A catalytic cysteine, set in a loop, marks this binding site on bacterial arsenate reductase. The binder is a helical miniprotein of 89 residues.

Target sequence: MSPCTIYHNPQCSTSRNALALMRERGVEPQIIEYLKTPPDRATLQSLIAASGRPVSDFVRRKEALFDELNLGGESVTDAERLDALAAHPRLLERPIVVTERGTRLGRPVDAVLDILPPTAA

Starting binder: QNFLNYLSPDEFFFYLYKEFLKIREKLKKIMKKEDFEELERMEKEIEEKLKKLKQEGAKEDLLDSVENQLAMVRRYKREYREQLRRRHQ

In silico complex, binder last:
């Protein structure tokens, strides 16, 4: 049985909606509340690479810390973004969903459907 | 009598998803252009709701919830177009 995982924030509607989609498709994932149990830098790097999305998509622009660390600057490298994500879990965009079919950032949230089993109908 | 007005944002998101599943089953059989036009109407209503909420300075979670609803309707429209193409090949 392949492990399925969601990096989750229960106070985030997108994260809750993604989890509901997983459960409707019969998937009960391991739930990692990344604010309490932050993934380390190597894990973050692997998740982002598996998603096929740029590192910058995983850095929450709405956090005050984003501006304070100048993470939107033209000269900021992906390595620097990864360092910031590892040091400050609140910067991490959510949800991140992992199944046997792949890894997705659930933004937009319907991207999660691409890696879930087909409907039981 | 419109209980849809009493649904929380998460409940409404899941309602839309379940309605989409019904539409997908229709697409396999006999789905009419009127059903796609209803999706277009829903999309426009949600877009207007999102625009209004942004102008009002609504909080991030509420904006995200409405964006999630929009994402689902847009996915339904893409699925409809894809299935229509397959039927006509």
């Amino acid at each position: 049985m392949s492990p399925c995982t969601i990096y989750h924030n229960p106070q985030c509607s997108t994260s809750r909606n993604a989890l509901a989609l997983m459960r409707e498709r019969g998937v009960e994932p391991q739930i990692i509340e990344y604010l309490k149990t932050p993934p380390d830098r190597a894990t973050l790097q692997s998740l982002i690479a598996a998603s096929g999305r740029p590192v910058s998509d995983f850095v929450r622009r709405k956090e005050a810390l984003f501006d304070e660390l100048n993470l939107g600057g033209e000269s900021v490298t992906d390595a620097e973004r990864l360092d910031a994500l590892a040091a400050h879990p609140r910067l991490l965009e959510r949800p991140i969903v992992v199944t046997e079919r792949g890894t997705r950032l659930g933004r937009p949230v319907d991207a999660v459907l691409d890696i879930l089993p087909p409907t039981a109908a | 009598q419109n209980f849809l007005n009493y649904l929380s944002p998460d409940e409404f998101f899941f309602y839309l998803y379940k309605e989409f599943l019904k539409i997908r089953e229709k697409l396999k059989k006999i789905m009419k252009k009127e059903d796609f036009e209803e999706l277009e109407r829903m999309e426009k209503e949600i877009e207007e709701k999102l625009k209004k909420l942004k102008q009002e300075g609504a909080k991030e979670d509420l904006l995200d919830s409405v964006e999630n609803q929009l994402a689902m309707v847009r996915r339904y429209k893409r699925e409809y177009r894809e299935q229509l193409r397959r039927r006509h090949q």

All structures and outcomes here are computed predictions, and real binding may differ. Each trial makes replacements in the incumbent, the best binder so far.

## Trial 1

What does Tyr17Val + Ile46Val do to the starting binder?

Result: The variant ranks higher and becomes the incumbent. In binder helix 2, Tyr17 lay against target Leu21 and Glu24 and hydrogen-bonded to Glu24 and Arg25. The smaller valine rests on target Arg16 in a shifted pose, where binder Phe13 leaves target Asn17 and Leu21 for Gln11 and Arg16, and binder Phe20 meets target Asn17. Position 46, in helix 3, makes no lasting target contact. The repacking may explain the gain, but neither replacement is tested alone.

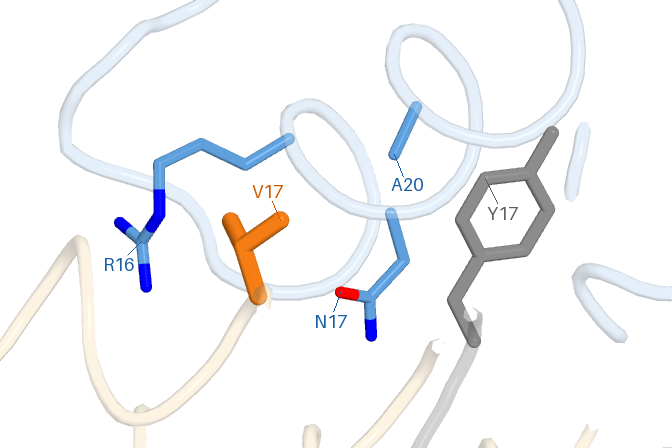
Tyr17Val by target Arg16, Asn17 and Ala20, the old binder overlaid on the new pose, with the old side chain gray, the new orange and target residues blue. The close-ups each come from a single predicted structure, whose polar contacts are dashed; the text follows the consensus of the predictions, so the two can differ.

## Trial 2

How does Asp64Ser + Ala71Asn fare?

Result: It scores far below the incumbent. Both helix 4 residues only grazed the target, Asp64 at Ser13, Thr14 and Arg107, and Ala71 at Pro108 and Asp110. Losing negative charge near Arg107 may matter, but the variant cannot be placed reliably.

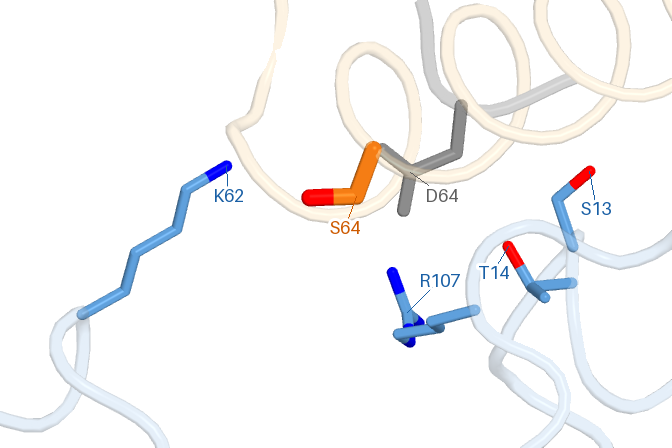
Asp64Ser, overlaid on the earlier pose, with target Ser13, Thr14, Lys62 and Arg107.

## Trial 3

What follows from Lys28His + Asn68Val?

Result: The pair is predicted to destabilize the complex greatly, leaving its arrangement uncertain. Binder Lys28 formed a salt bridge with target Glu24, while binder Asn68 hydrogen-bonded to target Thr14 and touched Val109. Histidine is mostly uncharged and valine's side chain cannot hydrogen-bond, so either could be responsible.

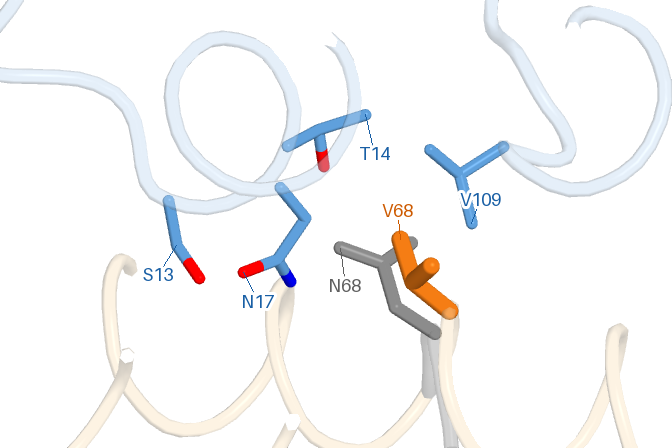
Asn68Val, overlaid on the earlier pose, with target Ser13, Thr14, Asn17 and Val109.

## Trial 4

What happens with Phe13Lys?

Result: The design ranks far lower. The binder's ring lay against target Gln11 and Arg16, whereas the lysine finds no stable partner. Binder Val17 also loses target Arg16, and binder Arg24 loses target Leu21 and Leu113. Helix 4 gains contacts, but in this incumbent the ring appears to help seat helix 2.

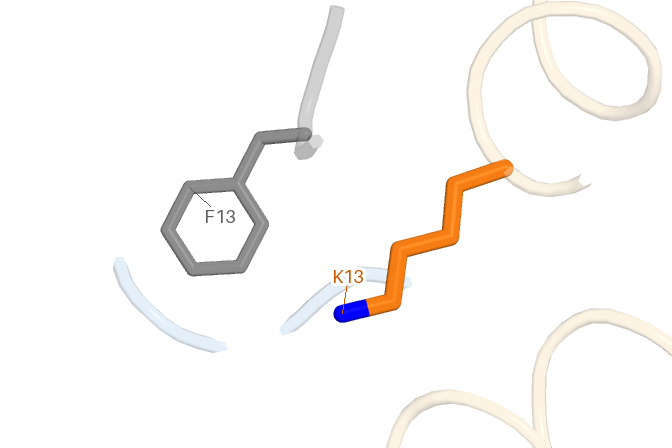
Phe13Lys, the old binder overlaid on the new pose, with no target residue near enough to draw.

## Trial 5

And Phe13Lys + Arg75Tyr?

Result: This scores far below the incumbent, with no dependable pose. Binder Arg75, in helix 4, formed salt bridges with target Asp110 and Asp114, which neutral tyrosine cannot do. Since Phe13Lys alone is already costly here, the tyrosine's share is unknown.

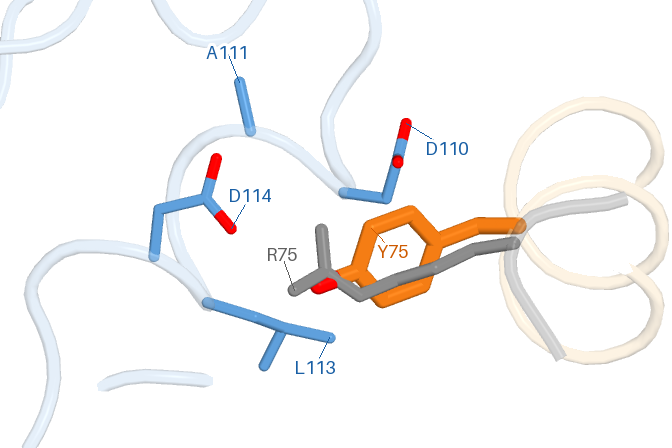
Arg75Tyr, overlaid on the earlier pose, with target Asp110, Ala111, Leu113 and Asp114.

## Trial 6

What is the effect of Asp61Leu?

Result: A large destabilization is predicted, and the binder's placement becomes unclear. Asp61, in helix 4, nestled against target Ser13 with hydrogen bonds involving both backbones. Leucine has no polar side-chain group, which may suit this spot poorly.

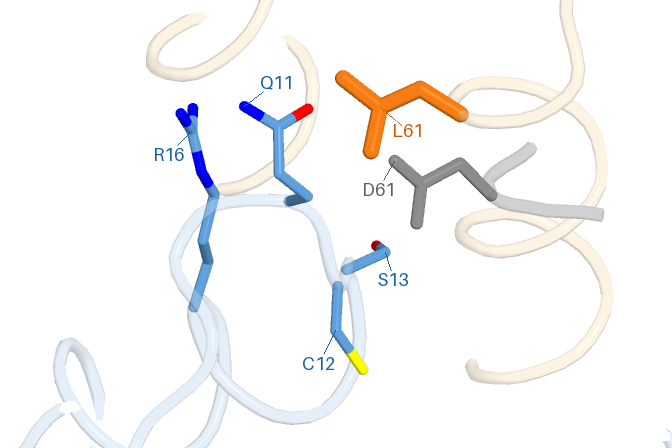
Asp61Leu with target Gln11, Cys12, Ser13 and Arg16.

## Trial 7

Where does Phe20Tyr + Asp61Tyr rank?

Result: About level with the incumbent, which stays. Binder Tyr20 keeps the ring's contacts with target Asn17, Leu21 and Val109. Binder Tyr61 retains only its backbone hydrogen bond to target Ser13, while binder Asn68 gains a bond to target Asn17. Position 61 thus need not be acidic, at least alongside Tyr20.

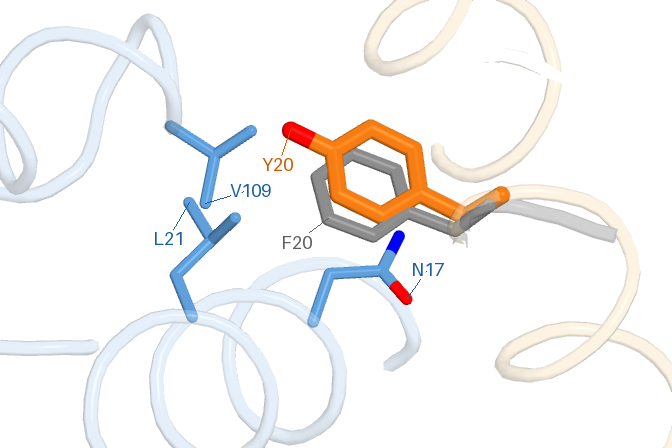
Phe20Tyr with target Asn17, Leu21 and Val109.

## Trial 8

What comes of Phe20Ser + Arg24Trp?

Result: The variant ranks lower. Binder Ser20 hydrogen-bonds to target Asn17 but gives up the ring's packing. Binder Trp24 still touches target Leu21, but lacks the arginine's contact with Leu113 and salt bridge to Glu24. Poorer coverage of the target's hydrophobic patch is a plausible cause.

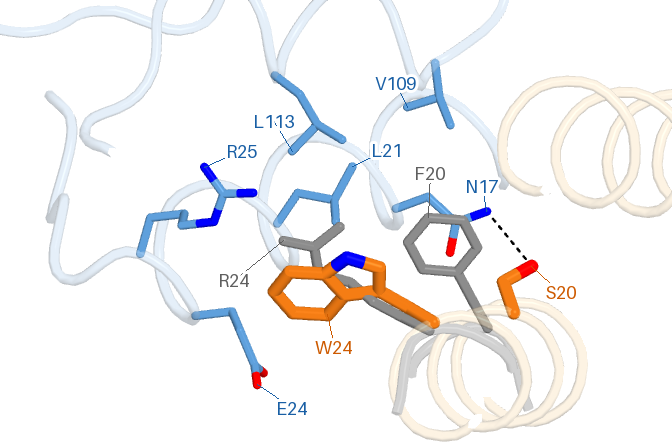
Arg24Trp and Phe20Ser with target Asn17, Leu21, Glu24, Arg25, Val109 and Leu113.

## Trial 9

How does Phe13Tyr + Glu60Gln + Ser65Gly compare?

Result: It scores far below the incumbent and has no trustworthy pose. Glutamine removes the charge that paired binder Glu60 with target Arg60 and Lys62. Glycine may loosen helix 4 where Ser65 brushed target Ser13 and Asn17, and tyrosine adds a hydroxyl near target Gln11 and Arg16. Their effects cannot be separated.

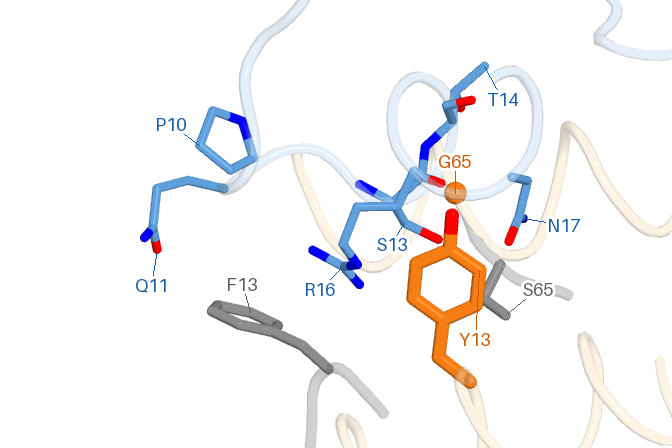
Phe13Tyr and Ser65Gly, overlaid on the earlier pose, with target Pro10, Gln11, Ser13, Thr14, Arg16 and Asn17.

## Trial 10

What does Arg78Gln change?

Result: The design ranks far lower, and its docking is unresolved. Binder Arg78, in helix 4, formed a salt bridge with target Asp110. Glutamine is polar but neutral, suggesting that positive charge matters here.

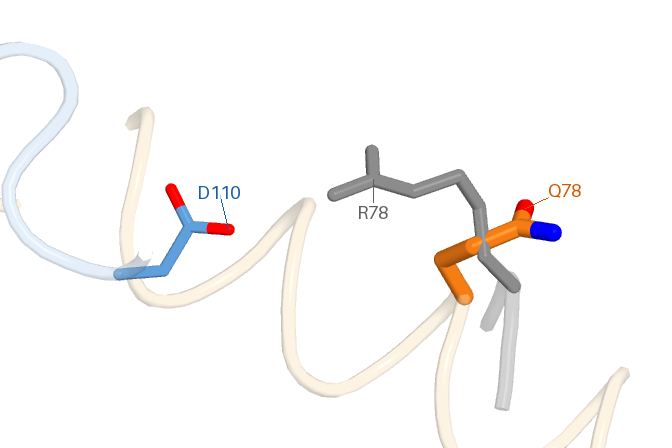
Arg78Gln, overlaid on the earlier pose, with target Asp110.

## Trial 11

What about Phe20Tyr + Ala71Glu?

Result: The pair is predicted to destabilize the complex severely, and no clear pose emerges. Binder Tyr20 preserved its packing in trial 7, so suspicion falls on Glu71, whose negative charge would sit near target Asp110.

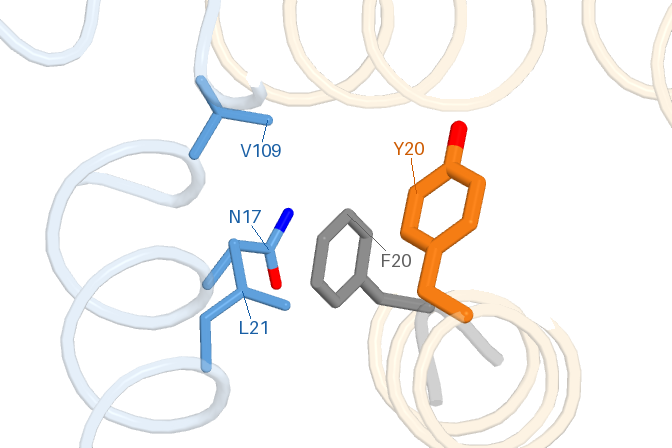
Phe20Tyr, overlaid on the earlier pose, with target Asn17, Leu21 and Val109.

## Trial 12

How does Leu16Trp + Phe20Asn + Asp64Ser turn out?

Result: It ranks far lower, without a reliable placement. Tryptophan adds bulk where binder Leu16 skimmed target Ser13 and Asn17, asparagine removes the ring over target Leu21 and Val109, and serine removes the charge near target Arg107. Any of these could contribute.

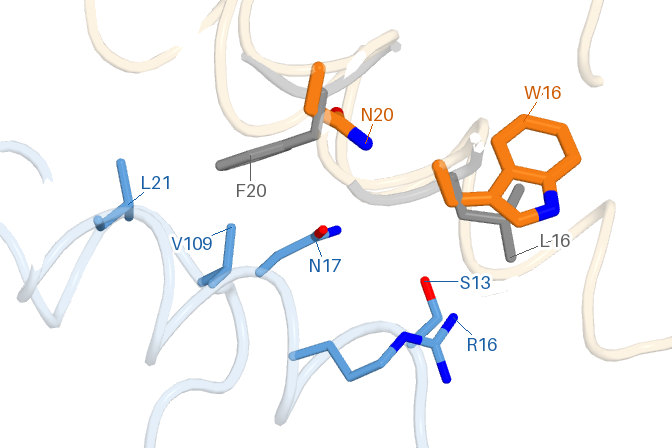
Phe20Asn and Leu16Trp, overlaid on the earlier pose, with target Ser13, Arg16, Asn17, Leu21 and Val109.

## Trial 13

What happens with Arg24Met + Leu62Tyr + Asp64Glu?

Result: The variant scores above the incumbent, and all three replacements carry forward. One carbon longer than aspartate, binder Glu64 hydrogen-bonds to target Ser13 and Thr14 and forms a salt bridge with Arg107. Binder Met24 stays on target Leu21, giving up the bridge to Glu24 but removing a positive charge near Arg25. Binder position 62 has no persistent target contact before or after. Glutamate's reach is an appealing explanation, though it is not isolated.

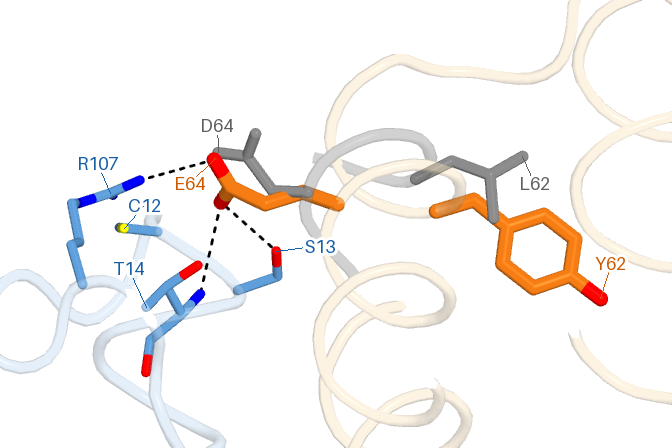
Asp64Glu and Leu62Tyr with target Cys12, Ser13, Thr14 and Arg107.

## Trial 14

How does Leu84Glu fare?

Result: The ranking is essentially unchanged, and the incumbent stays. Neither side chain engages the target from this spot late in helix 4, which probably explains the tolerance.

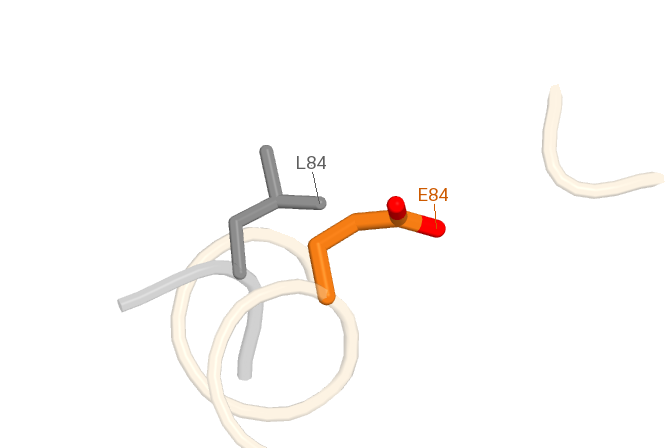
Leu84Glu, with no target residue near enough to draw.

## Trial 15

What follows from Ala71Pro?

Result: It scores far below the incumbent. Proline sits against target Pro108 and Asp110, which alanine only grazed, but binder Phe13 loses target Gln11 and Ser13, and binder Val17 loses target Arg16. Lacking a backbone amide hydrogen, proline may distort helix 4 and unsettle the wider interface.

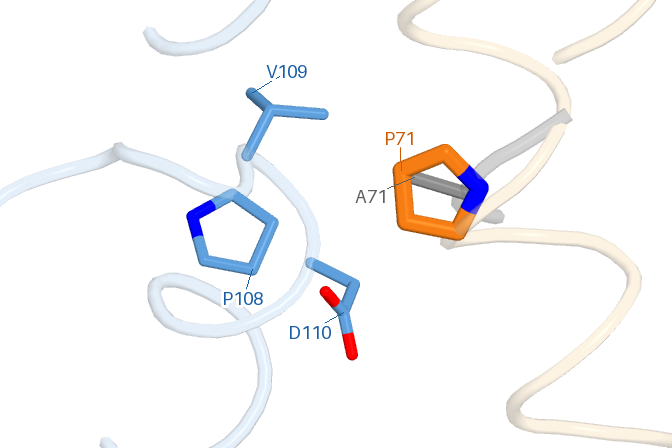
Ala71Pro with target Pro108, Val109 and Asp110.

## Trial 16

What does Phe13Lys do to the present incumbent?

Result: It ranks higher and is kept. Binder Phe13 lay against target Gln11, Cys12, Ser13 and Arg16. The lysine runs along Gln11 and Arg16 and adds a hydrogen bond to Gln11. Binder Asp61 gains a hydrogen bond to target Ser13 and a salt bridge with Arg16, although binder Phe20 loses target Val109. The same replacement ranked far lower in trial 4, so its effect seems to depend on the changes from trial 13.

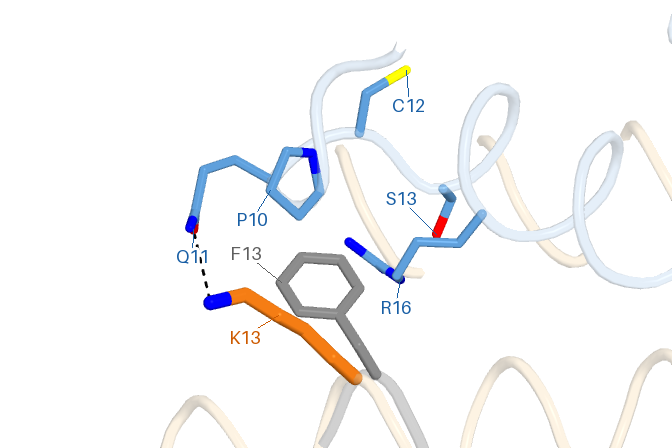
Phe13Lys with target Pro10, Gln11, Cys12, Ser13 and Arg16.

## What does this target want from a binder?

The best design, Phe13Lys + Tyr17Val + Arg24Met + Ile46Val + Leu62Tyr + Asp64Glu, ranks far higher than the start and has a confidently predicted interface.

Final binder: QNFLNYLSPDEFKFYLVKEFLKIMEKLKKIMKKEDFEELERMEKEVEEKLKKLKQEGAKEDYLESVENQLAMVRRYKREYREQLRRRHQ

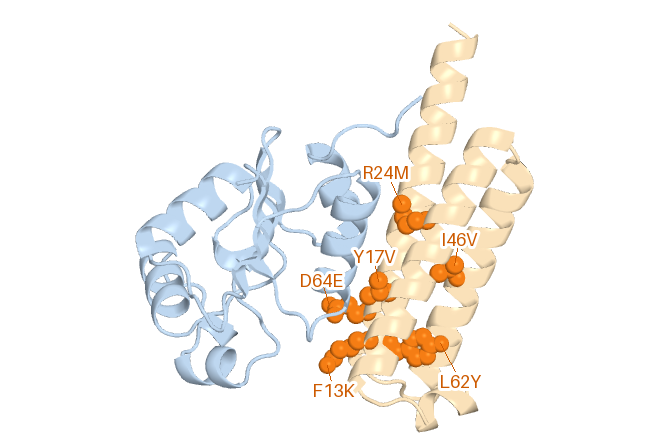
The whole final complex, target pale blue and binder pale orange, with side chains that differ from the start as orange spheres.

Along binder helix 4, the predictions favor charges that complement the target's. At one end, Glu60, Asp61 and Glu64 pair with target Lys62, Arg16 and Arg107 respectively. At the other, binder Arg75 and Arg78 meet target Asp110, with Arg75 also reaching Asp114. Between them, binder Asn68 hydrogen-bonds to target Thr14 and Asn17, and binder Met72 covers target Leu21, Val109 and Leu113.

On helix 2, the favored design has a compact valine at 17, an aromatic ring at 20, methionine at 24 and a lysine at 28 facing target Glu24, though these positions were only varied in combinations. Lysine at 13 is favored only once Met24, Tyr62 and Glu64 are present.

The predictions argue against proline at binder position 71, leucine at 61 and glutamine at 78. Less certainly, they discourage removing the acids at 60 and 64, placing an acid at 71, or exchanging the ring at 20 for a small polar side chain.